The target is a bacterial DUF1653 domain-containing protein, from a family named for a domain of unknown function: MKIGKYQHYKGKTYEVIGIAQHSETLEELVVYRAPYKSVEFGENVLWVRPLKMFGESIKIDGKDVPRFKYIGRG
The binder is a nanobody of 114 residues, and its starting sequence is: QVQLQESGGGLVQAGGSLRLSCAASGSTISGKLVGWYRQAPGKQREFVAISGDVRANYAGSVKGRFTISRDNAKNTVYLQMNSLEPEDTAVYYCNVKGDGDDYWGQGTQVTVSA

Co-folded model of the target and the binder:
Amino acid sequence: MKIGKYQHYKGKTYEVIGIAQHSETLEELVVYRAPYKSVEFGENVLWVRPLKMFGESIKIDGKDVPRFKYIGRG
Amino acid sequence: QVQLQESGGGLVQAGGSLRLSCAASGSTISGKLVGWYRQAPGKQREFVAISGDVRANYAGSVKGRFTISRDNAKNTVYLQMNSLEPEDTAVYYCNVKGDGDDYWGQGTQVTVSA
């Protein structure tokens, strides 16, 4: 999995900074940063999501679309 | 699709309490962020509270007075509002966050009189 910028299928951009292991389950988690401010969560929040879910495709209008698409470094 | 129905609003005097409920249907709220927002006349909708399965965040203006809670088995979200002030007067909306989508209820009116 490449480090860098990814675009969620709804259009927002995130920065993947690495893959972590959950210390109790060994599940791989993608660590990514939301480079924007929200009143609910603050600014530049680090999120985690299971690697399986981060890397999966979803169906939109009968087509498979990646949930997050690599768009380069930035 | 998630459908949300708020209830529990009404007229209350300053210093009083209300408990709002939000019944969800069509999908489970378990594993999702759920929240409450409010909108006073002529103002933008503002954040009140948001809850994951483990913990919650609050707007500074309501912290210590309001408590969000959830009952995943009943698919229901609650907002306990204590020490109400006239400035809390607004339509209160329940919100459930999906995968990039937000689902909203139709709102319940809360009016706090001096």

Numbering runs straight along each chain as shown, so the nanobody's numbers do not follow an antibody scheme. Nothing here is measured: structures and outcomes alike are computed, with the effect of each change read from how a structure prediction model rates the interface.

The target's site is a mixed surface. The loop residues V39, E40 and F41 offer a negative charge between two hydrophobic side chains. Nearby lie H8, Y9 and K10, then the basic pair R49 and R67, with M53 on a helix. The starting nanobody meets E40 with Y37 and F47 from its framework and with I50 and N57 from CDR2, while L33 in CDR1 and I50 both cover F41. In CDR3, D99 reaches H8, Y9 and R67, and D101 forms a salt bridge with K10. Each round below names its replacement first, so pause there and guess how it fares against the baseline, the best design so far.

The first round tries G100Y, in CDR3. G100 has no side chain to offer and makes only faint contact with the target's H8 and K10. The replacement yields a binder predicted to grip the target about as firmly as the baseline, which stays as it is. Y100 packs against the target's Y9, and its backbone hydrogen-bonds to Y9 and K10. Meanwhile the binder's D99 loses its packing on Y9 and its salt bridge with R67. A plausible reading is that the new aromatic contact is paid for by the lost charge pairing.

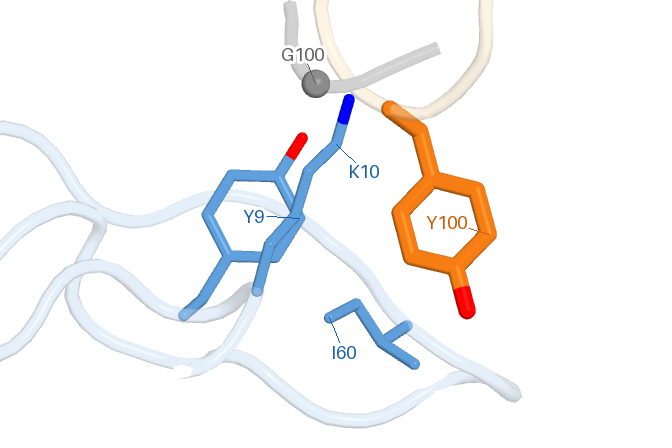
G100Y, with the old binder laid onto the new pose: the old side chain is gray, the new one orange, and the target's Y9, K10 and I60 blue. Each close-up shows one of several predicted models, with close polar atoms joined by dashes; the description keeps to bonds found in a majority of the models.

Next comes N57L, in CDR2. The side chain of N57 hydrogen-bonds to the backbone of the target's E40. Adding N57L should make binding no different, by the model's estimate, and the baseline is kept. L57 gives up that hydrogen bond and packs on the target's F41 instead. Elsewhere, D101 now packs on K10, while I50 loses its contact with E40. Perhaps a greasy side chain beside F41 makes up for the lost polar contact.

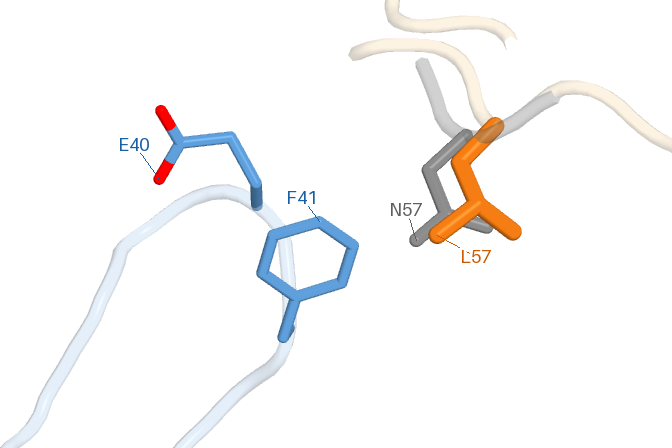
N57L beside the target's E40 and F41.

The third round makes two replacements in CDR3, K97H + D101Y. K97 only grazes the target's E40, whereas D101 holds a salt bridge with K10. Binding with the pair is predicted to worsen, so neither replacement is carried forward. The model does not place the variant reliably, which leaves no new contacts to interpret. Losing the negative charge opposite K10 may contribute, but the two changes arrive together and the blame cannot be divided.

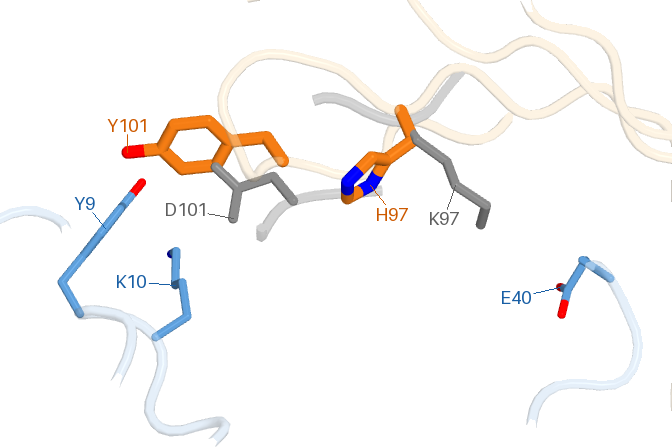
K97H + D101Y, laid onto the earlier design's pose, with the target's Y9, K10 and E40.

I50F takes us back to CDR2. I50 packs on the target's E40 and F41, near the middle of the contact surface. Engagement of the target by the I50F variant is predicted to wane sharply, and the baseline stands. Again there is no trustworthy placement of the new side chain. Phenylalanine is larger than isoleucine, so crowding is a reasonable suspicion, though no contact is available to confirm it.

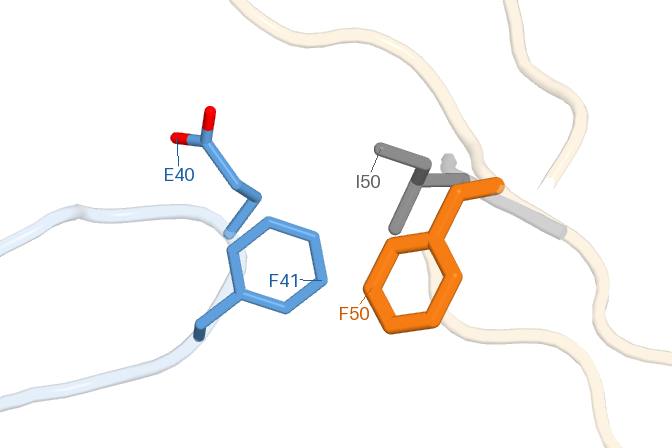
I50F beside the target's E40 and F41.

L33T changes CDR1, where L33 packs on the target's F41. With the baseline for comparison, L33T is predicted to lower affinity for the target, and L33 is retained. The model offers no dependable position for T33. Threonine is smaller and more polar than leucine, so it is probably a poorer partner for an aromatic ring.

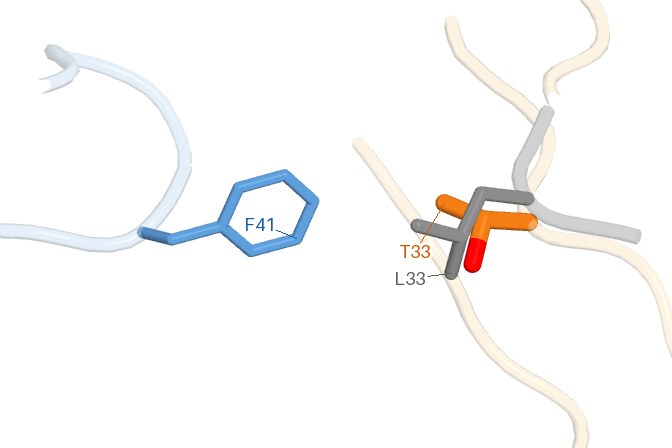
L33T beside the target's F41.

The following round pairs I50L in CDR2 with D99I in CDR3. I50 covers the target's E40 and F41. D99 does several jobs: it hydrogen-bonds to H8, packs on Y9 and forms a salt bridge with R67, while its backbone hydrogen-bonds to Y9. Binding is what we examine for this double variant, and the predicted result is a loss relative to the baseline, which remains unchanged. Neither new side chain is placed with confidence. Isoleucine cannot pair with an arginine as aspartate does, a likely handicap, but this round alone cannot say how much each replacement matters.

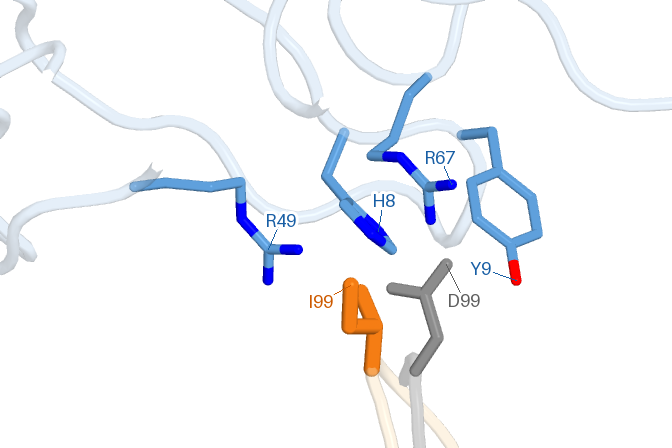
D99I, from the I50L + D99I variant laid onto the earlier design's pose, with the target's H8, Y9, R49 and R67.

G98W puts the largest natural side chain where there was none, in CDR3. G98 has no lasting contact with the target. The replacement yields a binder predicted to grip the target more firmly than the baseline, so W98 is carried forward. It packs on the target's M53, and the neighboring D99 gains a salt bridge with R49. The probable benefit is a broad hydrophobic surface set against methionine.

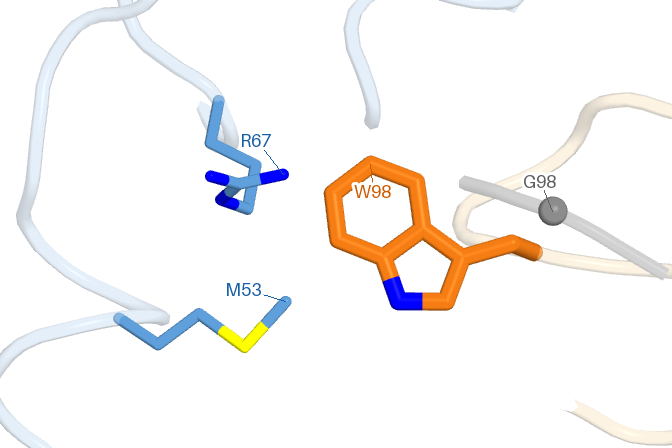
G98W, with the target's M53 and R67.

On this new baseline, K97R + G100Y changes the residues on either side of W98 and D99. K97 still only brushes the target's E40, and G100 lies lightly against H8 and K10. Adding the pair should make binding much tighter, according to the prediction, and both replacements are kept. R97 forms a salt bridge with E40. Y100 packs on H8 and Y14 and hydrogen-bonds to Y32, a different set of partners from those it finds in the first round. D99 also packs on H8 and M53, and D101 hydrogen-bonds to Y9. Opposite charges at E40 and an aromatic ring among aromatic neighbors both make chemical sense, but the gain belongs to the pair. The baseline now carries K97R, G98W and G100Y.

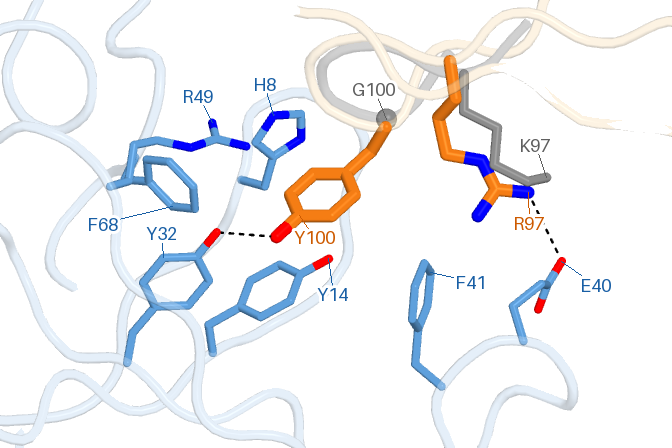
K97R + G100Y, with the target's H8, Y14, Y32, E40, F41, R49 and F68.

N57D returns to the CDR2 position where leucine was tried. N57 still hydrogen-bonds through its side chain to the backbone of the target's E40. Binding with N57D is predicted to worsen greatly, and N57 stays. No reliable pose emerges for D57. The replacement is similar in size but negatively charged, and E40 is negative too, so repulsion is the likely problem. That also fits the neutral leucine being tolerated here.

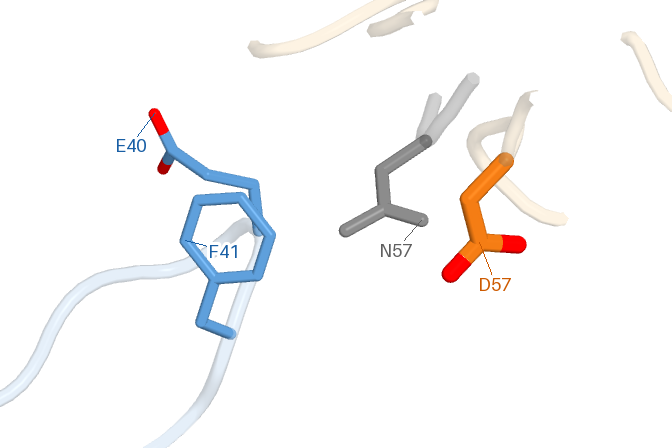
N57D beside the target's E40 and F41.

R97N + Y100F tests two recently added side chains. R97 holds the salt bridge with the target's E40, while Y100 packs on H8 and Y14 and hydrogen-bonds to Y32. Engagement of the target by this variant is predicted to wane, and the baseline keeps both original residues. N97 finds no lasting partner. F100 packs on H8, Y14, Y32 and W47, so it touches more aromatic residues but has no hydroxyl with which to hydrogen-bond. D101 also loses its hydrogen bond to Y9. Lost polar and charged contacts probably outweigh the added packing, though the two changes cannot be separated.

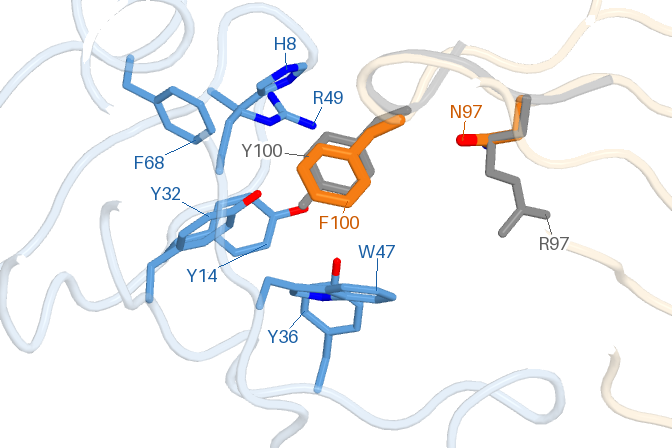
R97N + Y100F, with the target's H8, Y14, Y32, Y36, W47, R49 and F68.

D99E keeps the negative charge and lengthens the side chain. By now D99 forms salt bridges with both of the target's arginines, R49 and R67, hydrogen-bonds to H8, and packs on H8, M53 and R67. Against the baseline, D99E is predicted to lower affinity for the target severely, so D99 stays. E99 keeps both salt bridges and its packing on R67, but loses H8 and M53 and comes close to the target's E56, another negative charge. Y37 no longer packs on E40, nor D101 on K10. The extra length seems to cost the snug fit that the shorter acid has.

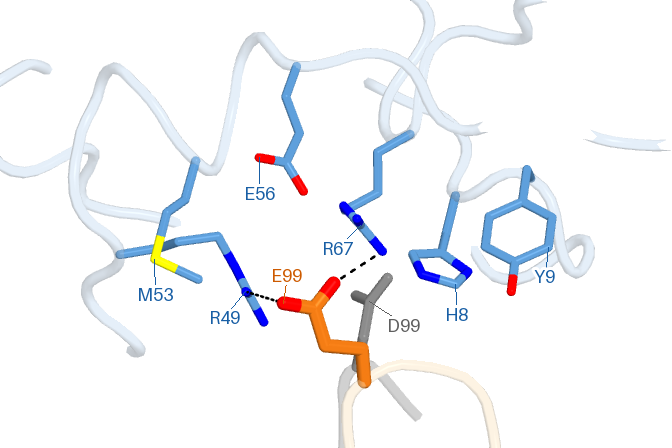
D99E, with the target's H8, Y9, R49, M53, E56 and R67.

D99I is now tried alone at the same position, where the aspartate has the contacts just described. Binding is again the question for this variant, and the predicted result is a large loss relative to the baseline, which is unchanged. The model finds no settled arrangement for I99. An uncharged side chain cannot answer two arginines, which is the likeliest explanation, and this time no second replacement clouds the reading.

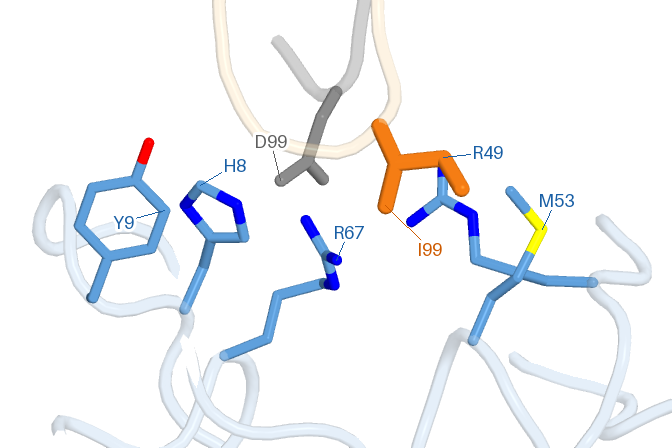
D99I, with the target's H8, Y9, R49, M53 and R67.

W98R trades an aromatic side chain for a long, positively charged one. W98 packs on the target's M53. The replacement yields a binder predicted to grip the target less firmly than the baseline, and W98 is kept. R98 loses the methionine and sits near the target's R67. Two positive charges close together should repel, a plausible cause of the drop.

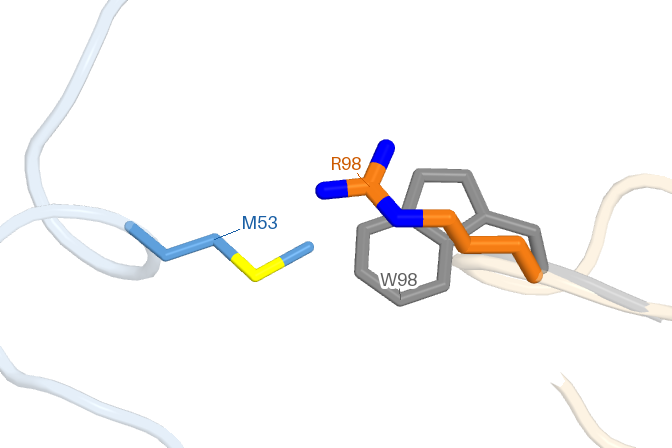
W98R beside the target's M53.

W98V stays hydrophobic at that position but is much smaller. The tryptophan's contact is the same one, with the target's M53. Adding W98V should make binding far weaker, in the model's view, and the baseline holds on to W98. V98 has no stable contact with the target, D99 stops packing on M53, and Y37 stops packing on E40. Valine is probably too small to cover the methionine, so being hydrophobic is not enough here.

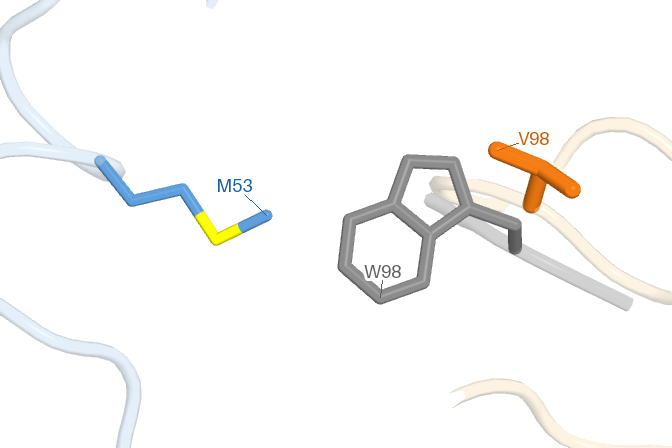
W98V beside the target's M53.

I50L, seen earlier as half of a pair, now stands alone. I50 packs on the target's E40 and F41. Binding with I50L is predicted to worsen greatly, so I50 remains. Yet L50 packs on the same two residues, and the only listed loss is L33's contact with F41. Leucine and isoleucine are equal in size and differ in shape, which may matter in a tight spot, but the contacts do not account for so large a fall.

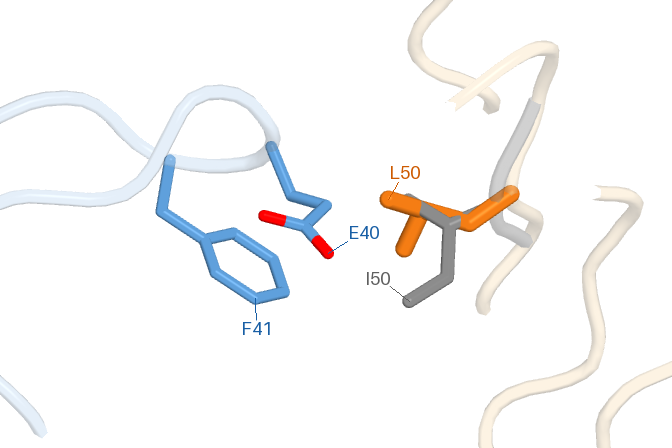
I50L beside the target's E40 and F41.

D101Q removes a negative charge near the end of CDR3. D101 forms a salt bridge with the target's K10, packs on it, and hydrogen-bonds to Y9. Engagement of the target by the D101Q variant is predicted to intensify, and Q101 joins the baseline. In place of all those contacts, Q101 shows a single hydrogen bond to K10. Judged by contacts alone this looks like a step down, so the reason for the gain stays open.

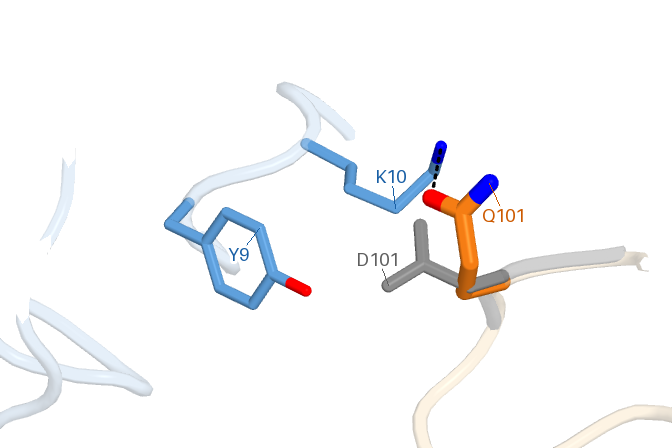
D101Q, with the target's Y9 and K10.

L33V shortens the CDR1 side chain that packs on the target's F41. With the baseline for comparison, L33V is predicted to lower affinity for the target by a wide margin, and L33 stays. V33 keeps no steady hold on the target. Valine is hydrophobic but smaller than leucine, so it probably fails to fill the space beside F41.

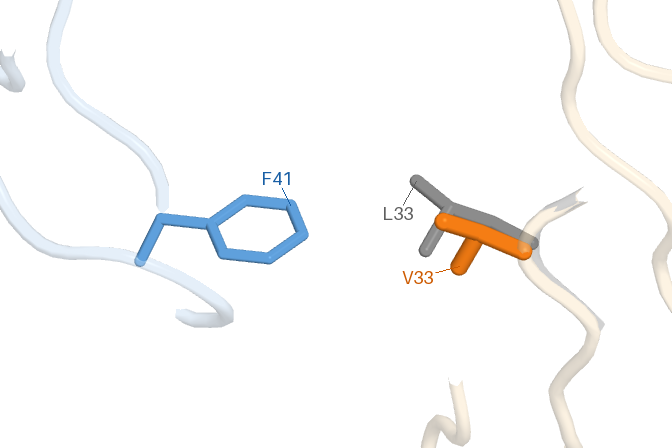
L33V beside the target's F41.

D99Y + Y100V replaces two neighbors at the heart of CDR3. D99 has its salt bridges with the target's R49 and R67, its contacts with H8 and its packing on M53. Y100 has H8, Y14 and its hydrogen bond to Y32. Binding is examined for the pair, and the predicted result is a heavy loss relative to the baseline, which stands. Neither new residue is placed reliably. The variant gives up both the acid facing the arginines and the large aromatic ring, either of which could hurt, and the round does not tell them apart.

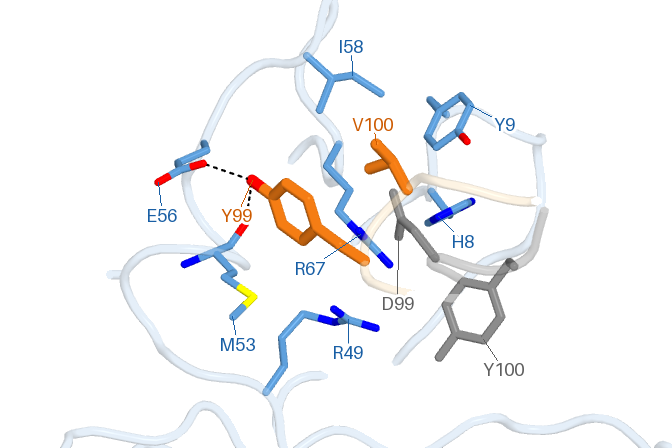
D99Y + Y100V, with the target's H8, Y9, R49, M53, E56, I58 and R67.

L33F enlarges the CDR1 side chain instead of trimming it. L33 packs on the target's F41. The replacement yields a binder predicted to grip the target just as firmly as the baseline, and L33 is left in place. F33 packs on F41 and also reaches W47. A larger aromatic side chain evidently suits this hydrophobic patch, although the additional contact brings no predicted advantage.

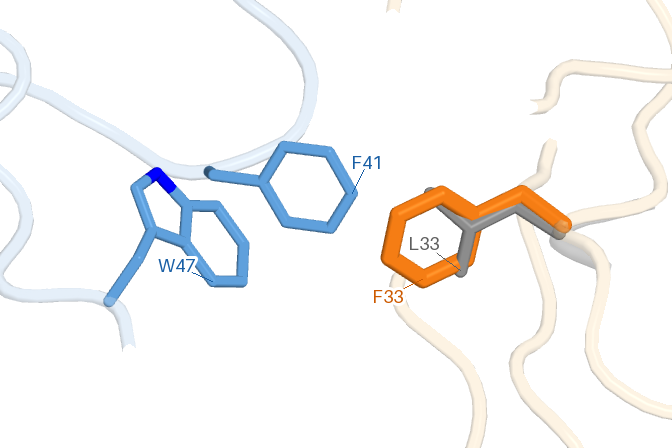
L33F, with the target's F41 and W47.

The best design overall is therefore the one reached with D101Q, carrying K97R, G98W, G100Y and D101Q. It is predicted to bind far better than the start, and its modelled interface is confident. Whether it binds in reality is unknown. Its sequence is: QVQLQESGGGLVQAGGSLRLSCAASGSTISGKLVGWYRQAPGKQREFVAISGDVRANYAGSVKGRFTISRDNAKNTVYLQMNSLEPEDTAVYYCNVRWDYQDYWGQGTQVTVSA

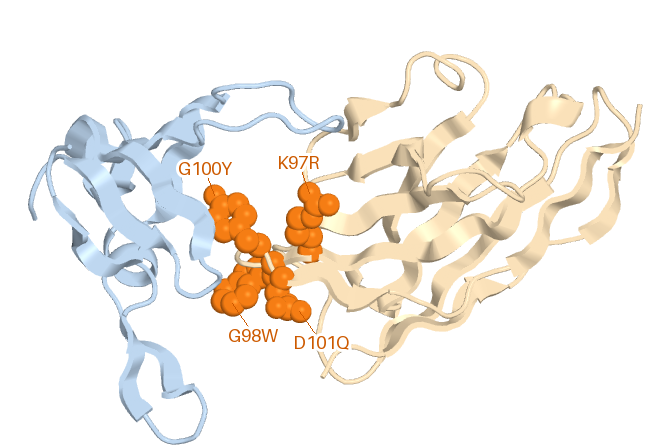
The whole final complex, with the target in pale blue, the binder in pale orange, and K97R, G98W, G100Y and D101Q as orange spheres.

What does this target want from a binder? Around F41, the predictions favor a large hydrophobic side chain at position 33: leucine and phenylalanine do equally well, while valine and threonine fall short. Position 50 favors isoleucine specifically, since both phenylalanine and leucine are predicted to cost a great deal there. Around E40, position 57 accepts asparagine or leucine but not a negative charge. Arginine at 97 can pair with E40, though it is only ever tested alongside another replacement, so its own share is uncertain. The framework residues Y37 and F47 also meet this loop, but neither is varied.

In CDR3, the predictions favor aspartate at 99, facing R49, R67 and H8. Matching its charge is not enough, because the longer glutamate does badly too. Position 98 favors tryptophan over M53; a small side chain loses the contact, and a positive one comes close to R67. Tyrosine at 100 suits the patch formed by H8, Y14 and Y32, but its value seems to depend on its surroundings: alone in the starting design it changes nothing, and its later successes and failures are all shared with another replacement. At 101, glutamine is favored over aspartate for reasons the contacts leave unclear. In short, the predictions favor large hydrophobic side chains over F41 and M53, a short acid between the arginines, and no added negative charge near E40 or positive charge near R67.